# Mutating an antibody Fv against an XRE family transcriptional regulator

The target is an XRE family transcriptional regulator from Chloroflexota: MRARLTERETNDLVFELEERKYGRRFTSMELAQKANVSLDDVNRVENQIPIEDAQVVGRIARALGVRPELLRKIAGCEEMSNDELNQLHACLRQPEGEAAPECAQIGLG

The starting Fv, numbered sequentially along each chain: VH: EVQLQQSGAELVRPGALVKLSCKASGFDITDYEIHWVKQRPEQGLELIGWINTGLGTIIYDPKFQDKASITADTSSNTAYLQLSSLTSEDTAVYYCARNDGNTMGYWGQGTTLTVSS VL: DIKMTQSPSSMSASLGESVTITCKASRDVGYKVSWYQQKPWKSPKTLIYYTDKLADGVPSRFSGSGSGQDYSLTISSLESDDTATYYCLQYKYELPTFGSGTKLELK

Here is the predicted structure of the unmutated complex.
């Protein structure tokens, strides 16, 4: 697929990233605290609204264990190919910090 | 294992103040939102508000903002709901619940509060 | 404030039938809707979260659907144990809000 993710796919991936890194899903407020950003900033990711402040994008990406470039694709602000999506799902089964080299290349920590 | 143990039933007079407790075990209350829910006899669930001590955040439904005070004691791993200026409209079962990010997955057993003259 | 308009307020149904309960939000809640079952004198129990995901231990005859402002819970192959009151909850915004509830009785 060479299209942007749906809102549902974005939110599913955010939950998977939270489970991978923290062992559980968060409320939007909990993610905002972990990232040291506002609730509105997290809601922008969830609603697929671009965030102009690169520091905010970087903080959310770090909290989710991804590079900012991958976060933009997860948020549906840039296209994600079927190959990228399949690779991301395969990589999400690996613990953070010990990802195989191909997982780091797509932006997963 | 995760549990929320609430304090026992209360029978109080109008105008009084009561403080209900919700003791958590199996997890640290600083890591989760603890929600308080009111249910009047034969009526629905109403969210009063919630606290996340790790965030330093307390949120109230506006209709309870002058009625309820939500606090927590992290050293005893206990959340509290204080209700003031009690009237018969405050007669209800009060629940505490832990929000697991998508759902209130763990609930206390409820505390029955009866306000009777 | 986000209002959740739940309908019907009560219903009766026979064993083996299917029923659908609806919730309409006053604003888009972005799939962040959960459903709870409450039996008399018991604490509520989660059935469904994030529109259509079953909570652990919940049988697949419970299903959810919806998007935007419109959400539903469907209970198929009704059993006597399904007699309960059902509530939707939106949790998109900082203050979650419950629907008014649907009391389901089996004939």
């Amino acid at each position: 697929m060479r299209a942007r993710l749906t809102e549902r796919e974005t939110n599913d991936l955010v939950f998977e990233l939270e489970e991978r890194k923290y062992g559980r899903r968060f409320t939007s407020m909990e993610l905002a605290q972990k990232a040291n950003v506002s609730l509105d900033d997290v809601n922008r990711v969830e609603n697929q609204i671009p965030i102009e402040d690169a520091q905010v994008v970087g903080r959310i990406a770090r909290a989710l264990g991804v590079r900012p470039e991958l976060l933009r694709k997860i948020a549906g602000c840039e296209e994600m190919s079927n190959d990228e999506l399949n690779q991301l799902h395969a990589c999400l089964r690996q613990p953070e910090g010990e990802a195989a080299p191909e997982c780091a290349q797509i932006g997963l920590g | 294992e995760v549990q929320l143990q609430q304090s026992g039933a209360e029978l109080v007079r109008p105008g009084a103040l009561v403080k209900l407790s919700c003791k958590a075990s199996g997890f640290d209350i600083t890591d989760y939102e603890i929600h308080w829910v009111k249910q009047r006899p034969e009526q629905g669930l109403e969210l009063i508000g919630w606290i996340n001590t790790g965030l330093g955040t307390i949120i109230y439904d506006p209709k309870f903002q002058d009625k309820a005070s939500i606090t927590a004691d992290t050293s005893s791993n206990t959340a509290y709901l204080q209700l003031s200026s009690l009237t018969s409209e405050d007669t209800a079962v009060y629940y505490c619940a832990r929000n697991d990010g998508n759902t209130m997955g763990y609930w206390g057993q409820g505390t029955t509060l009866t306000v009777s003259s | 404030d986000i209002k959740m308009t739940q309908s019907p307020s009560s219903m009766s149904a026979s064993l083996g039938e299917s029923v659908t309960i609806t919730c309409k939000a006053s604003r888009d809640v972005g799939y962040k809707v959960s459903w709870y079952q409450q039996k008399p004198w018991k604490s509520p129990k989660t059935l469904i979260y994030y529109t259509d995901k079953l909570a652990d231990g919940v049988p697949s005859r419970f299903s959810g659907s919806g998007s935007g402002q419109d959400y539903s819970l469907t209970i198929s192959s009704l059993e006597s144990d399904d007699t309960a009151t059902y509530y939707c909850l939106q949790y998109k915004y900082e203050l979650p809000t419950f629907g008014s509830g649907t009391k389901l009785e089996l004939k």

All structures and mutation effects described here come from computation, not from experiment.

## H:Tyr32Asn + H:Asn52Leu + H:Gly101Phe

What happens when all three heavy-chain loops change at once? (H: and L: mark the antibody's heavy and light chains, and target residues have no prefix.) H:Tyr32 packs against Arg24, H:Asn52 grazes Glu30, and H:Gly101 lies lightly against the target loop of Arg25, Phe26 and Thr27.

The modelled interface deteriorates sharply, and the complex has no reliable pose. Lost aromatic packing or crowding at the glycine could be responsible, but this trial cannot separate the mutations. The starting design remains the reference, the best design so far, on which each trial builds.

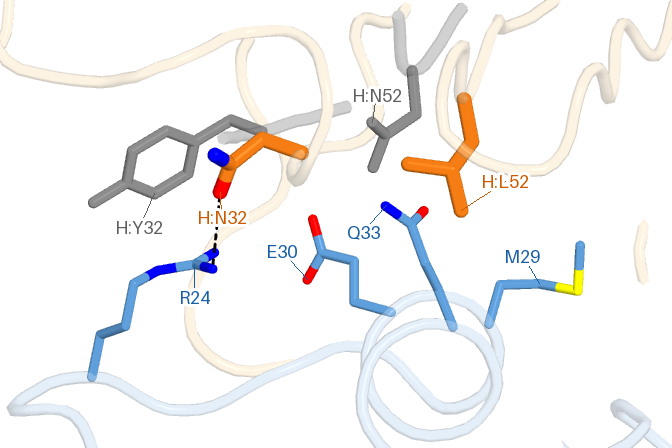
H:Asn52Leu and H:Tyr32Asn near Arg24, Met29, Glu30 and Gln33, with old side chains in gray, new ones in orange and target residues in blue. These views use one predicted model apiece and draw its polar contacts as dashes; the text follows the consensus of the predictions, so the two can differ.

## H:Gly101Arg

Can a long, charged side chain replace this CDR-H3 glycine, which only brushes Arg25, Phe26 and Thr27?

Predicted affinity decreases greatly, and no dependable binding mode emerges. There may be too little room beside the target loop, or CDR-H3 may need the backbone freedom that glycine offers.

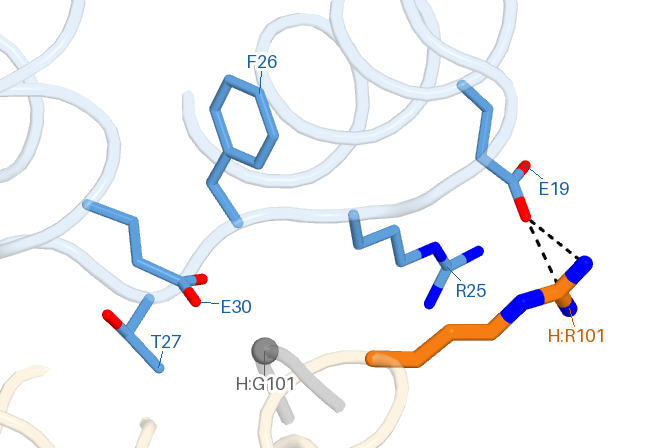
H:Gly101Arg with Glu19, Arg25, Phe26, Thr27 and Glu30.

## H:Asp100Gln

How much does the neighbouring H:Asp100 matter? It has only marginal contact with Arg25, and glutamine makes it longer and neutral.

The variant is predicted to bind far worse, with its placement uncertain. So faint a contact does not explain this. The aspartate might shape CDR-H3 or offer longer-range attraction to the target's arginines.

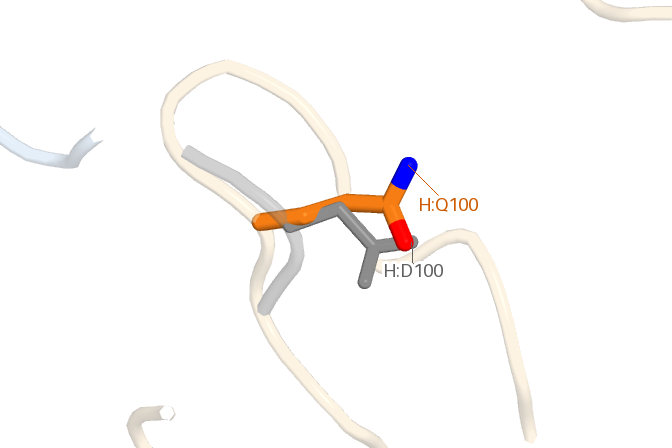
H:Asp100Gln overlaid on the reference pose, with no target residue near enough to draw.

## H:Tyr32Ile + H:Asp100Leu + L:Asp52Pro

How do nonpolar residues fare at these positions? H:Tyr32 rests on Arg24, H:Asp100 skims Arg25, and L:Asp52 forms a salt bridge with Arg8.

The combination is expected to hurt badly, and the model cannot place the antibody with confidence. An aromatic ring and two negative charges disappear from an arginine-rich site, and any of those losses could matter.

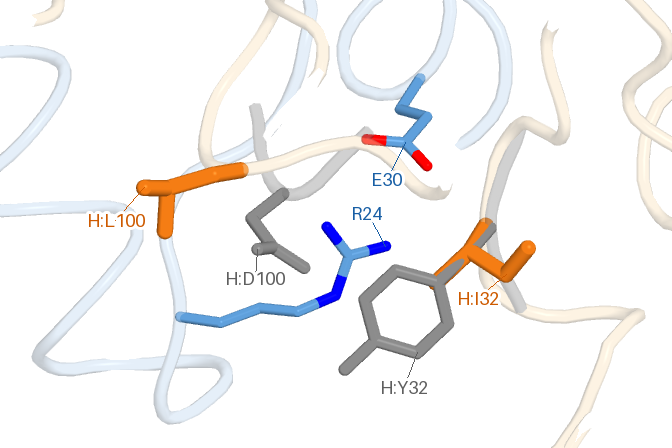
H:Tyr32Ile and H:Asp100Leu overlaid on the reference pose, with Arg24 and Glu30.

## H:Gly101Leu

Does an uncharged side chain suit the spot where H:Gly101 approaches Arg25, Phe26 and Thr27?

Leucine brings a steep decrease in predicted affinity and leaves the pose unresolved. Since both arginine and leucine do poorly, size or backbone geometry is a likelier cause than charge.

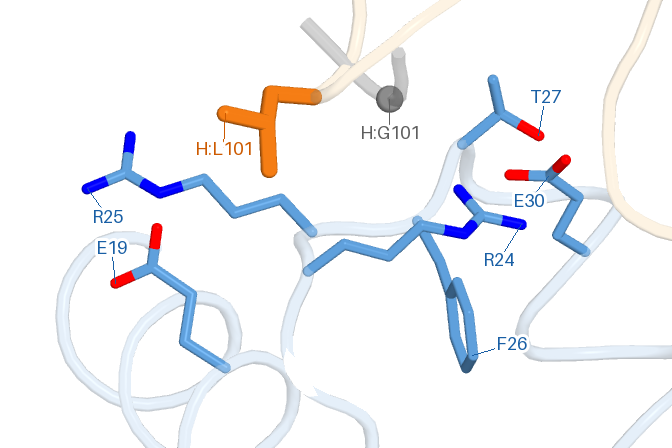
H:Gly101Leu overlaid on the reference pose, with Glu19, Glu30 and the loop from Arg24 to Thr27.

## H:Asp31Gly + H:Gly101Phe + H:Asn102Leu

What about a more hydrophobic CDR-H3 alongside a trimmed CDR-H1? H:Asp31 makes a backbone hydrogen bond to Arg24, H:Gly101 borders the same target loop, and H:Asn102 packs on Phe15.

The modelled interface deteriorates severely, without a trustworthy pose. Replacing H:Gly101 is a plausible cause given the earlier trials, though the other mutations may contribute.

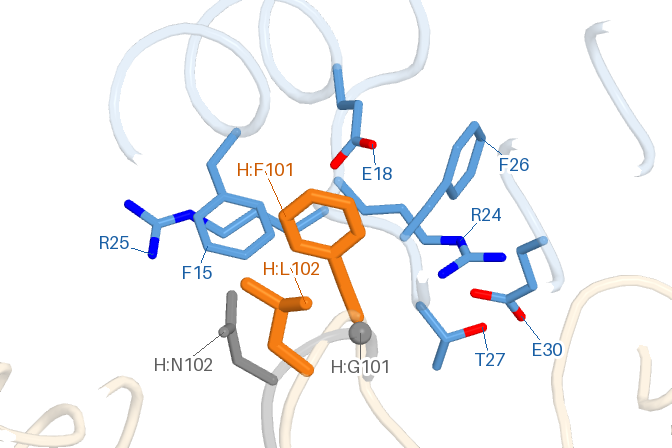
H:Gly101Phe and H:Asn102Leu overlaid on the reference pose, with Phe15, Glu18, Glu30 and the loop from Arg24 to Thr27.

## L:Tyr50Glu

What does an acid do in place of this CDR-L2 ring? L:Tyr50 lies along a target helix, packing on Arg8, Asn11 and Phe15, with a backbone hydrogen bond to Arg8.

Predicted affinity increases greatly, and the variant becomes the reference. L:Glu50 keeps the backbone bond and the Phe15 packing and adds a salt bridge with Arg25. Elsewhere, L:Lys92 gains a salt bridge with Glu46, while L:Lys32 loses its hydrogen bond to Ser28. The new charge pairs probably outweigh the costs, which include placing L:Glu50 near Asp12 and L:Lys53 near Arg25.

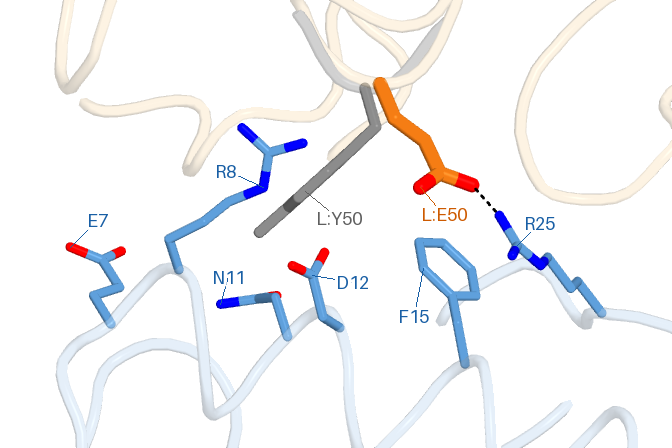
L:Tyr50Glu with Arg8, Asn11, Asp12, Phe15 and Arg25.

## L:Tyr31Phe

Does L:Tyr31 need its hydroxyl? This CDR-L1 residue packs against Glu7 and Arg8 on the same helix.

Removing it is expected to help, and L:Phe31 joins the reference. The ring packs on the same residues, so the contacts do not explain the gain. Perhaps the hydroxyl was giving up water without finding a good partner.

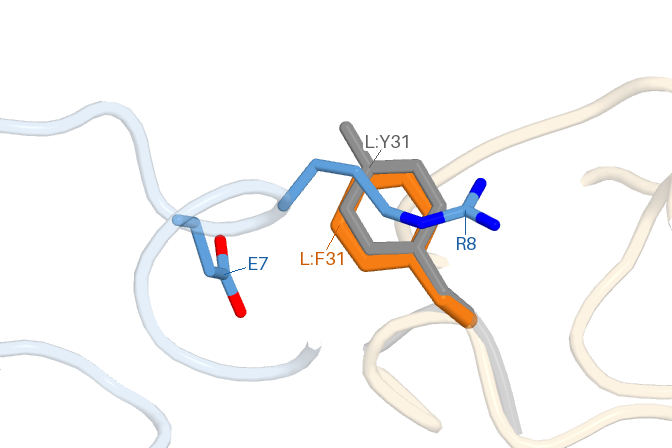
L:Tyr31Phe beside Glu7 and Arg8.

## H:Asn102Asp

What does a negative charge add at H:Asn102, which now only grazes Phe15 and Arg25?

Predicted affinity is essentially unchanged, so the reference keeps asparagine. The aspartate does pack on Phe15 and form a salt bridge with Arg25. However, L:Glu50 already pairs with that arginine, and a second acid may add little.

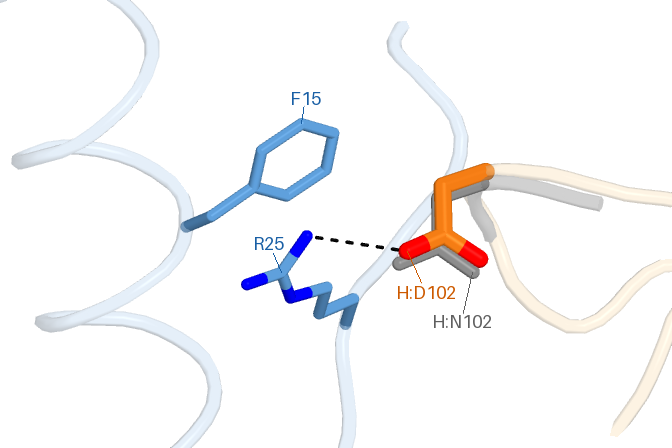
H:Asn102Asp beside Phe15 and Arg25.

## H:Tyr32Val

Can a small, branched side chain take over the packing of H:Tyr32 against Arg24?

This design is predicted to bind much worse and has no convincing pose. Here the tyrosine is replaced alone, which suggests that its ring matters. A broad aromatic face can lie along an arginine as valine, isoleucine and asparagine cannot.

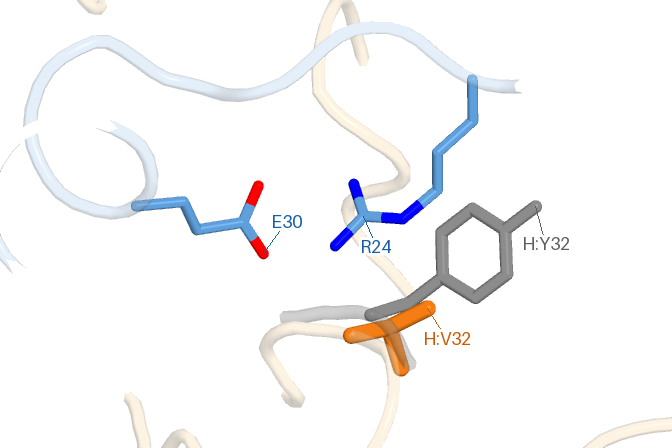
H:Tyr32Val with Arg24 and Glu30.

## H:Asp31Gln

Is the charge of H:Asp31 important? Its contact with the target is a backbone hydrogen bond to Arg24.

The modelled interface holds about level, and the mutation is not kept. Glutamine preserves the bond, and H:Asn102 now packs on Phe15. A contact made through the backbone probably depends little on which of these side chains is present.

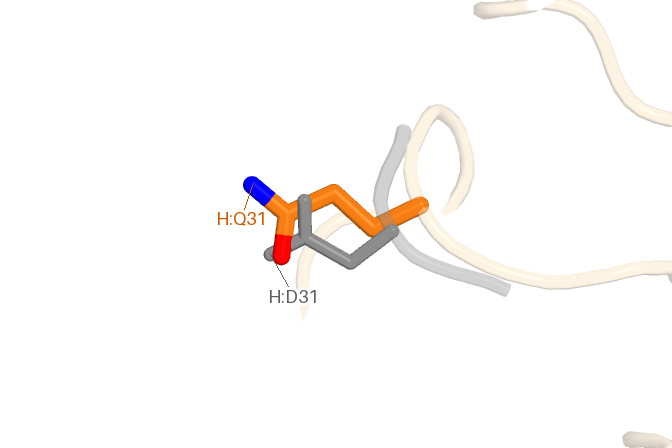
H:Asp31Gln, with no target residue close enough to show.

## H:Asp100Gln + L:Thr51Gln + L:Lys92Thr

How does the design respond to neutral polar residues at these sites? H:Asp100 and L:Thr51 are peripheral, the first near Arg24 and Arg25 and the second near Arg8. L:Lys92, in CDR-L3, has a salt bridge with Glu46 and a hydrogen bond to Asn47.

Predicted affinity decreases steeply. L:Thr92 only brushes Ser28, Leu39 and Asn43, H:Gln100 has no lasting contact, and L:Gln51 stays marginal. The light chain picks up contacts with Asn11, Thr27 and Ser28, but the heavy chain loses some with Thr27 and Glu30. Losing the lysine's bonds looks costly, yet H:Asp100Gln did poorly alone, so the cause is unresolved.

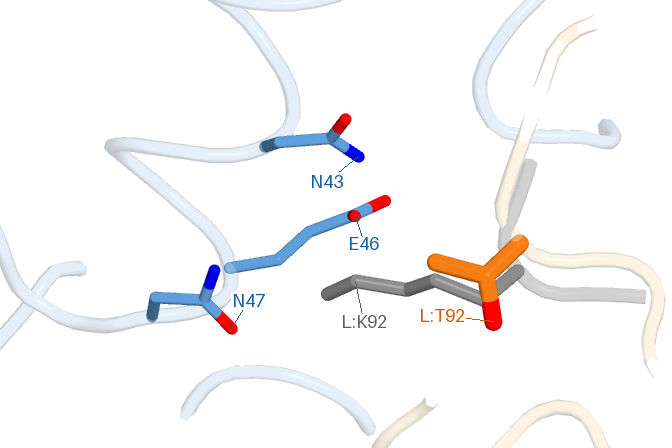
L:Lys92Thr with Asn43, Glu46 and Asn47.

## H:Asp31Gln + L:Tyr49Leu + L:Glu50Tyr

What if tyrosine returns to L:50 with different company? L:Glu50 pairs with Arg25, packs on Phe15 and makes a backbone bond to Arg8, but sits near Asp12. The framework residue L:Tyr49, which initially touched Arg25, no longer has a steady contact. H:Asp31 has its backbone bond to Arg24.

The modelled interface improves, and all three mutations enter the reference. L:Tyr50 now hydrogen-bonds to Arg8 and Asp12, including the Asp12 backbone, and packs on both as well as Asn11 and Phe15. H:Gln31 keeps its bond, and L:Leu49 makes no steady contact. L:Lys32 regains Ser28, while L:Lys53 loses both its salt bridge with Asp12 and its unfavorable closeness to Arg25.

Tyrosine engages the helix more fully than it did at the start, possibly because a smaller neighbour lets it settle differently. H:Asp31Gln was neutral alone, which points toward the light-chain pair, but neither is isolated here.

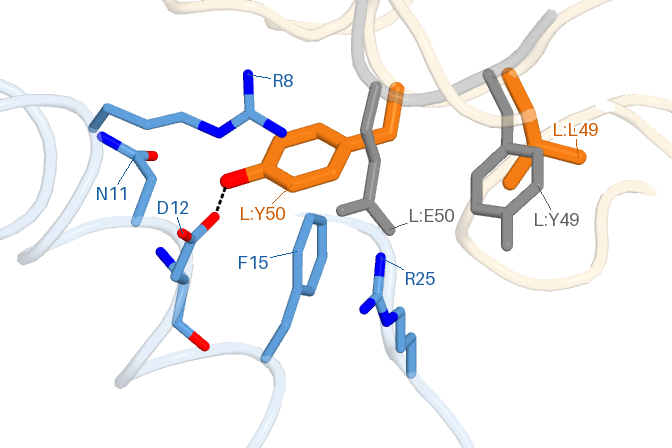
L:Glu50Tyr and L:Tyr49Leu with Arg8, Asn11, Asp12, Phe15 and Arg25.

## L:Gly30Tyr + L:Tyr50Phe + L:Asp52Asn

How does a less polar surface suit this helix? L:Gly30 grazes Glu7 and Asn11, L:Tyr50 combines packing with hydrogen bonds to Arg8 and Asp12, and L:Asp52 pairs with Arg8.

Together the mutations are expected to hurt greatly, and the pose becomes unreliable. The missing hydroxyl, the missing charge and the bulk added at a glycine are all possible causes.

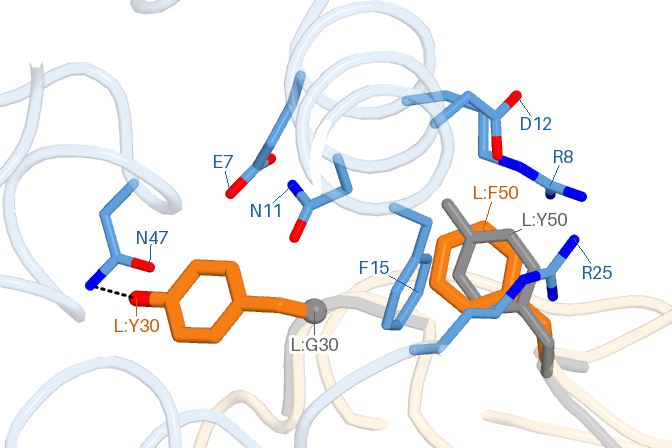
L:Tyr50Phe and L:Gly30Tyr with Glu7, Arg8, Asn11, Asp12, Phe15 and Arg25.

## L:Phe31Ser

Can a small polar residue stand in for L:Phe31, which packs on Glu7 and Arg8?

Serine is predicted to bind far worse, leaving no well-defined complex. With tyrosine tolerated and phenylalanine preferred, the ring's surface appears to be what this position supplies.

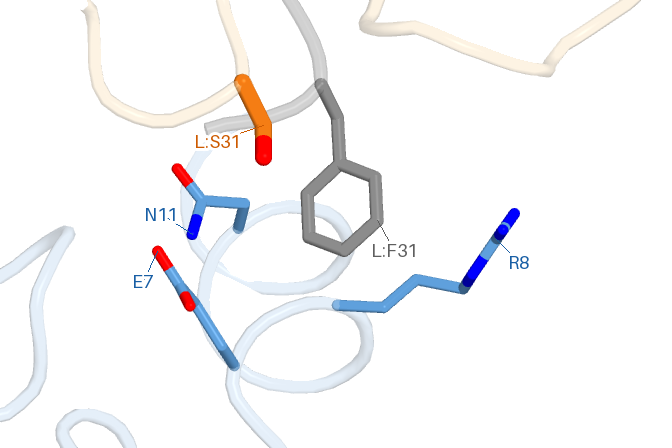
L:Phe31Ser with Glu7, Arg8 and Asn11.

## H:Asn102Asp, with L:Tyr50 present

How does this mutation behave in the current reference, where H:Asn102 packs against Arg25 and hydrogen-bonds to it?

Predicted affinity increases, and the mutation is kept. H:Asp102 forms a salt bridge with Arg25 and packs on both it and Phe15. The same mutation was neutral alongside L:Glu50, so it likely pays off now because Arg25 has no other acidic partner on the antibody.

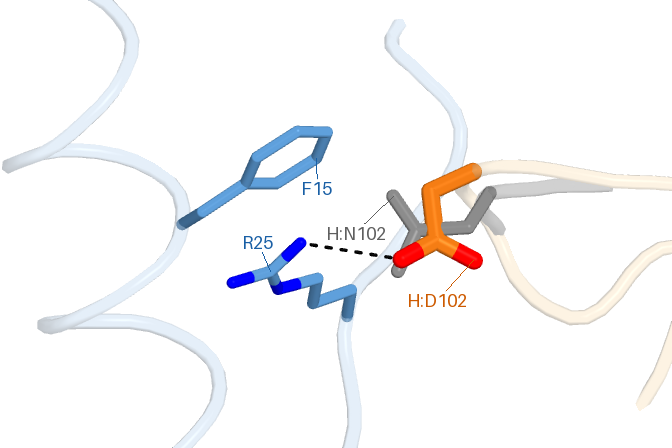
H:Asn102Asp with Phe15 and Arg25.

## What the predictions favor for this target

The best design overall carries H:Asp31Gln + H:Asn102Asp + L:Tyr31Phe + L:Tyr49Leu. It has a confidently modelled interface and is predicted to bind far better than the start.

Its sequence is: VH: EVQLQQSGAELVRPGALVKLSCKASGFDITQYEIHWVKQRPEQGLELIGWINTGLGTIIYDPKFQDKASITADTSSNTAYLQLSSLTSEDTAVYYCARNDGDTMGYWGQGTTLTVSS VL: DIKMTQSPSSMSASLGESVTITCKASRDVGFKVSWYQQKPWKSPKTLILYTDKLADGVPSRFSGSGSGQDYSLTISSLESDDTATYYCLQYKYELPTFGSGTKLELK

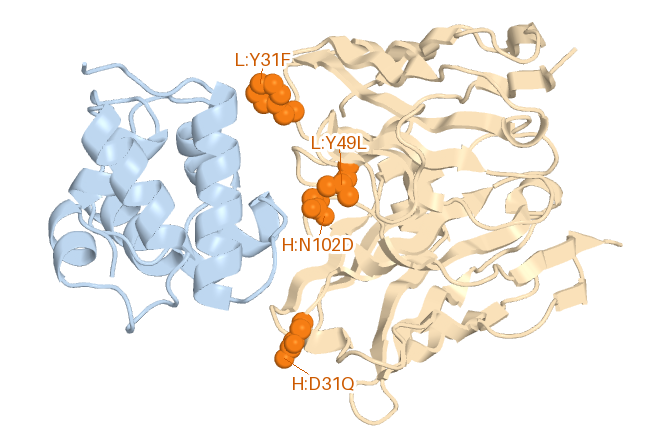
The final complex, with the target in pale blue, the antibody in pale orange and side chains that differ from the start as orange spheres.

The predictions favor aromatic rings against the target's arginines, with tyrosine at H:32 on Arg24 and phenylalanine at L:31 on Glu7 and Arg8. They also favor an acidic partner for Arg25, either L:Glu50 or H:Asp102, with no evident gain from having both. The best arrangement puts the acid at H:102, leaving L:Tyr50 to pack and hydrogen-bond along the helix from Arg8 to Phe15.

Around these, L:Asp52 pairs with Arg8, and L:Lys32 and L:Lys92 pair with Glu46, while H:Glu33, H:Trp50, H:Leu55 and H:Thr57 cover Thr27, Met29, Glu30 and Gln33. None of these is tested alone, so their individual importance is uncertain. H:31 accepts either aspartate or glutamine.

The models argue against bulky side chains at H:Gly101, against replacing H:Asp100, and against exchanging the rings at H:32 or L:31 for small side chains. The two CDR-H3 positions make little direct contact, yet every design that changes either is predicted to bind far worse.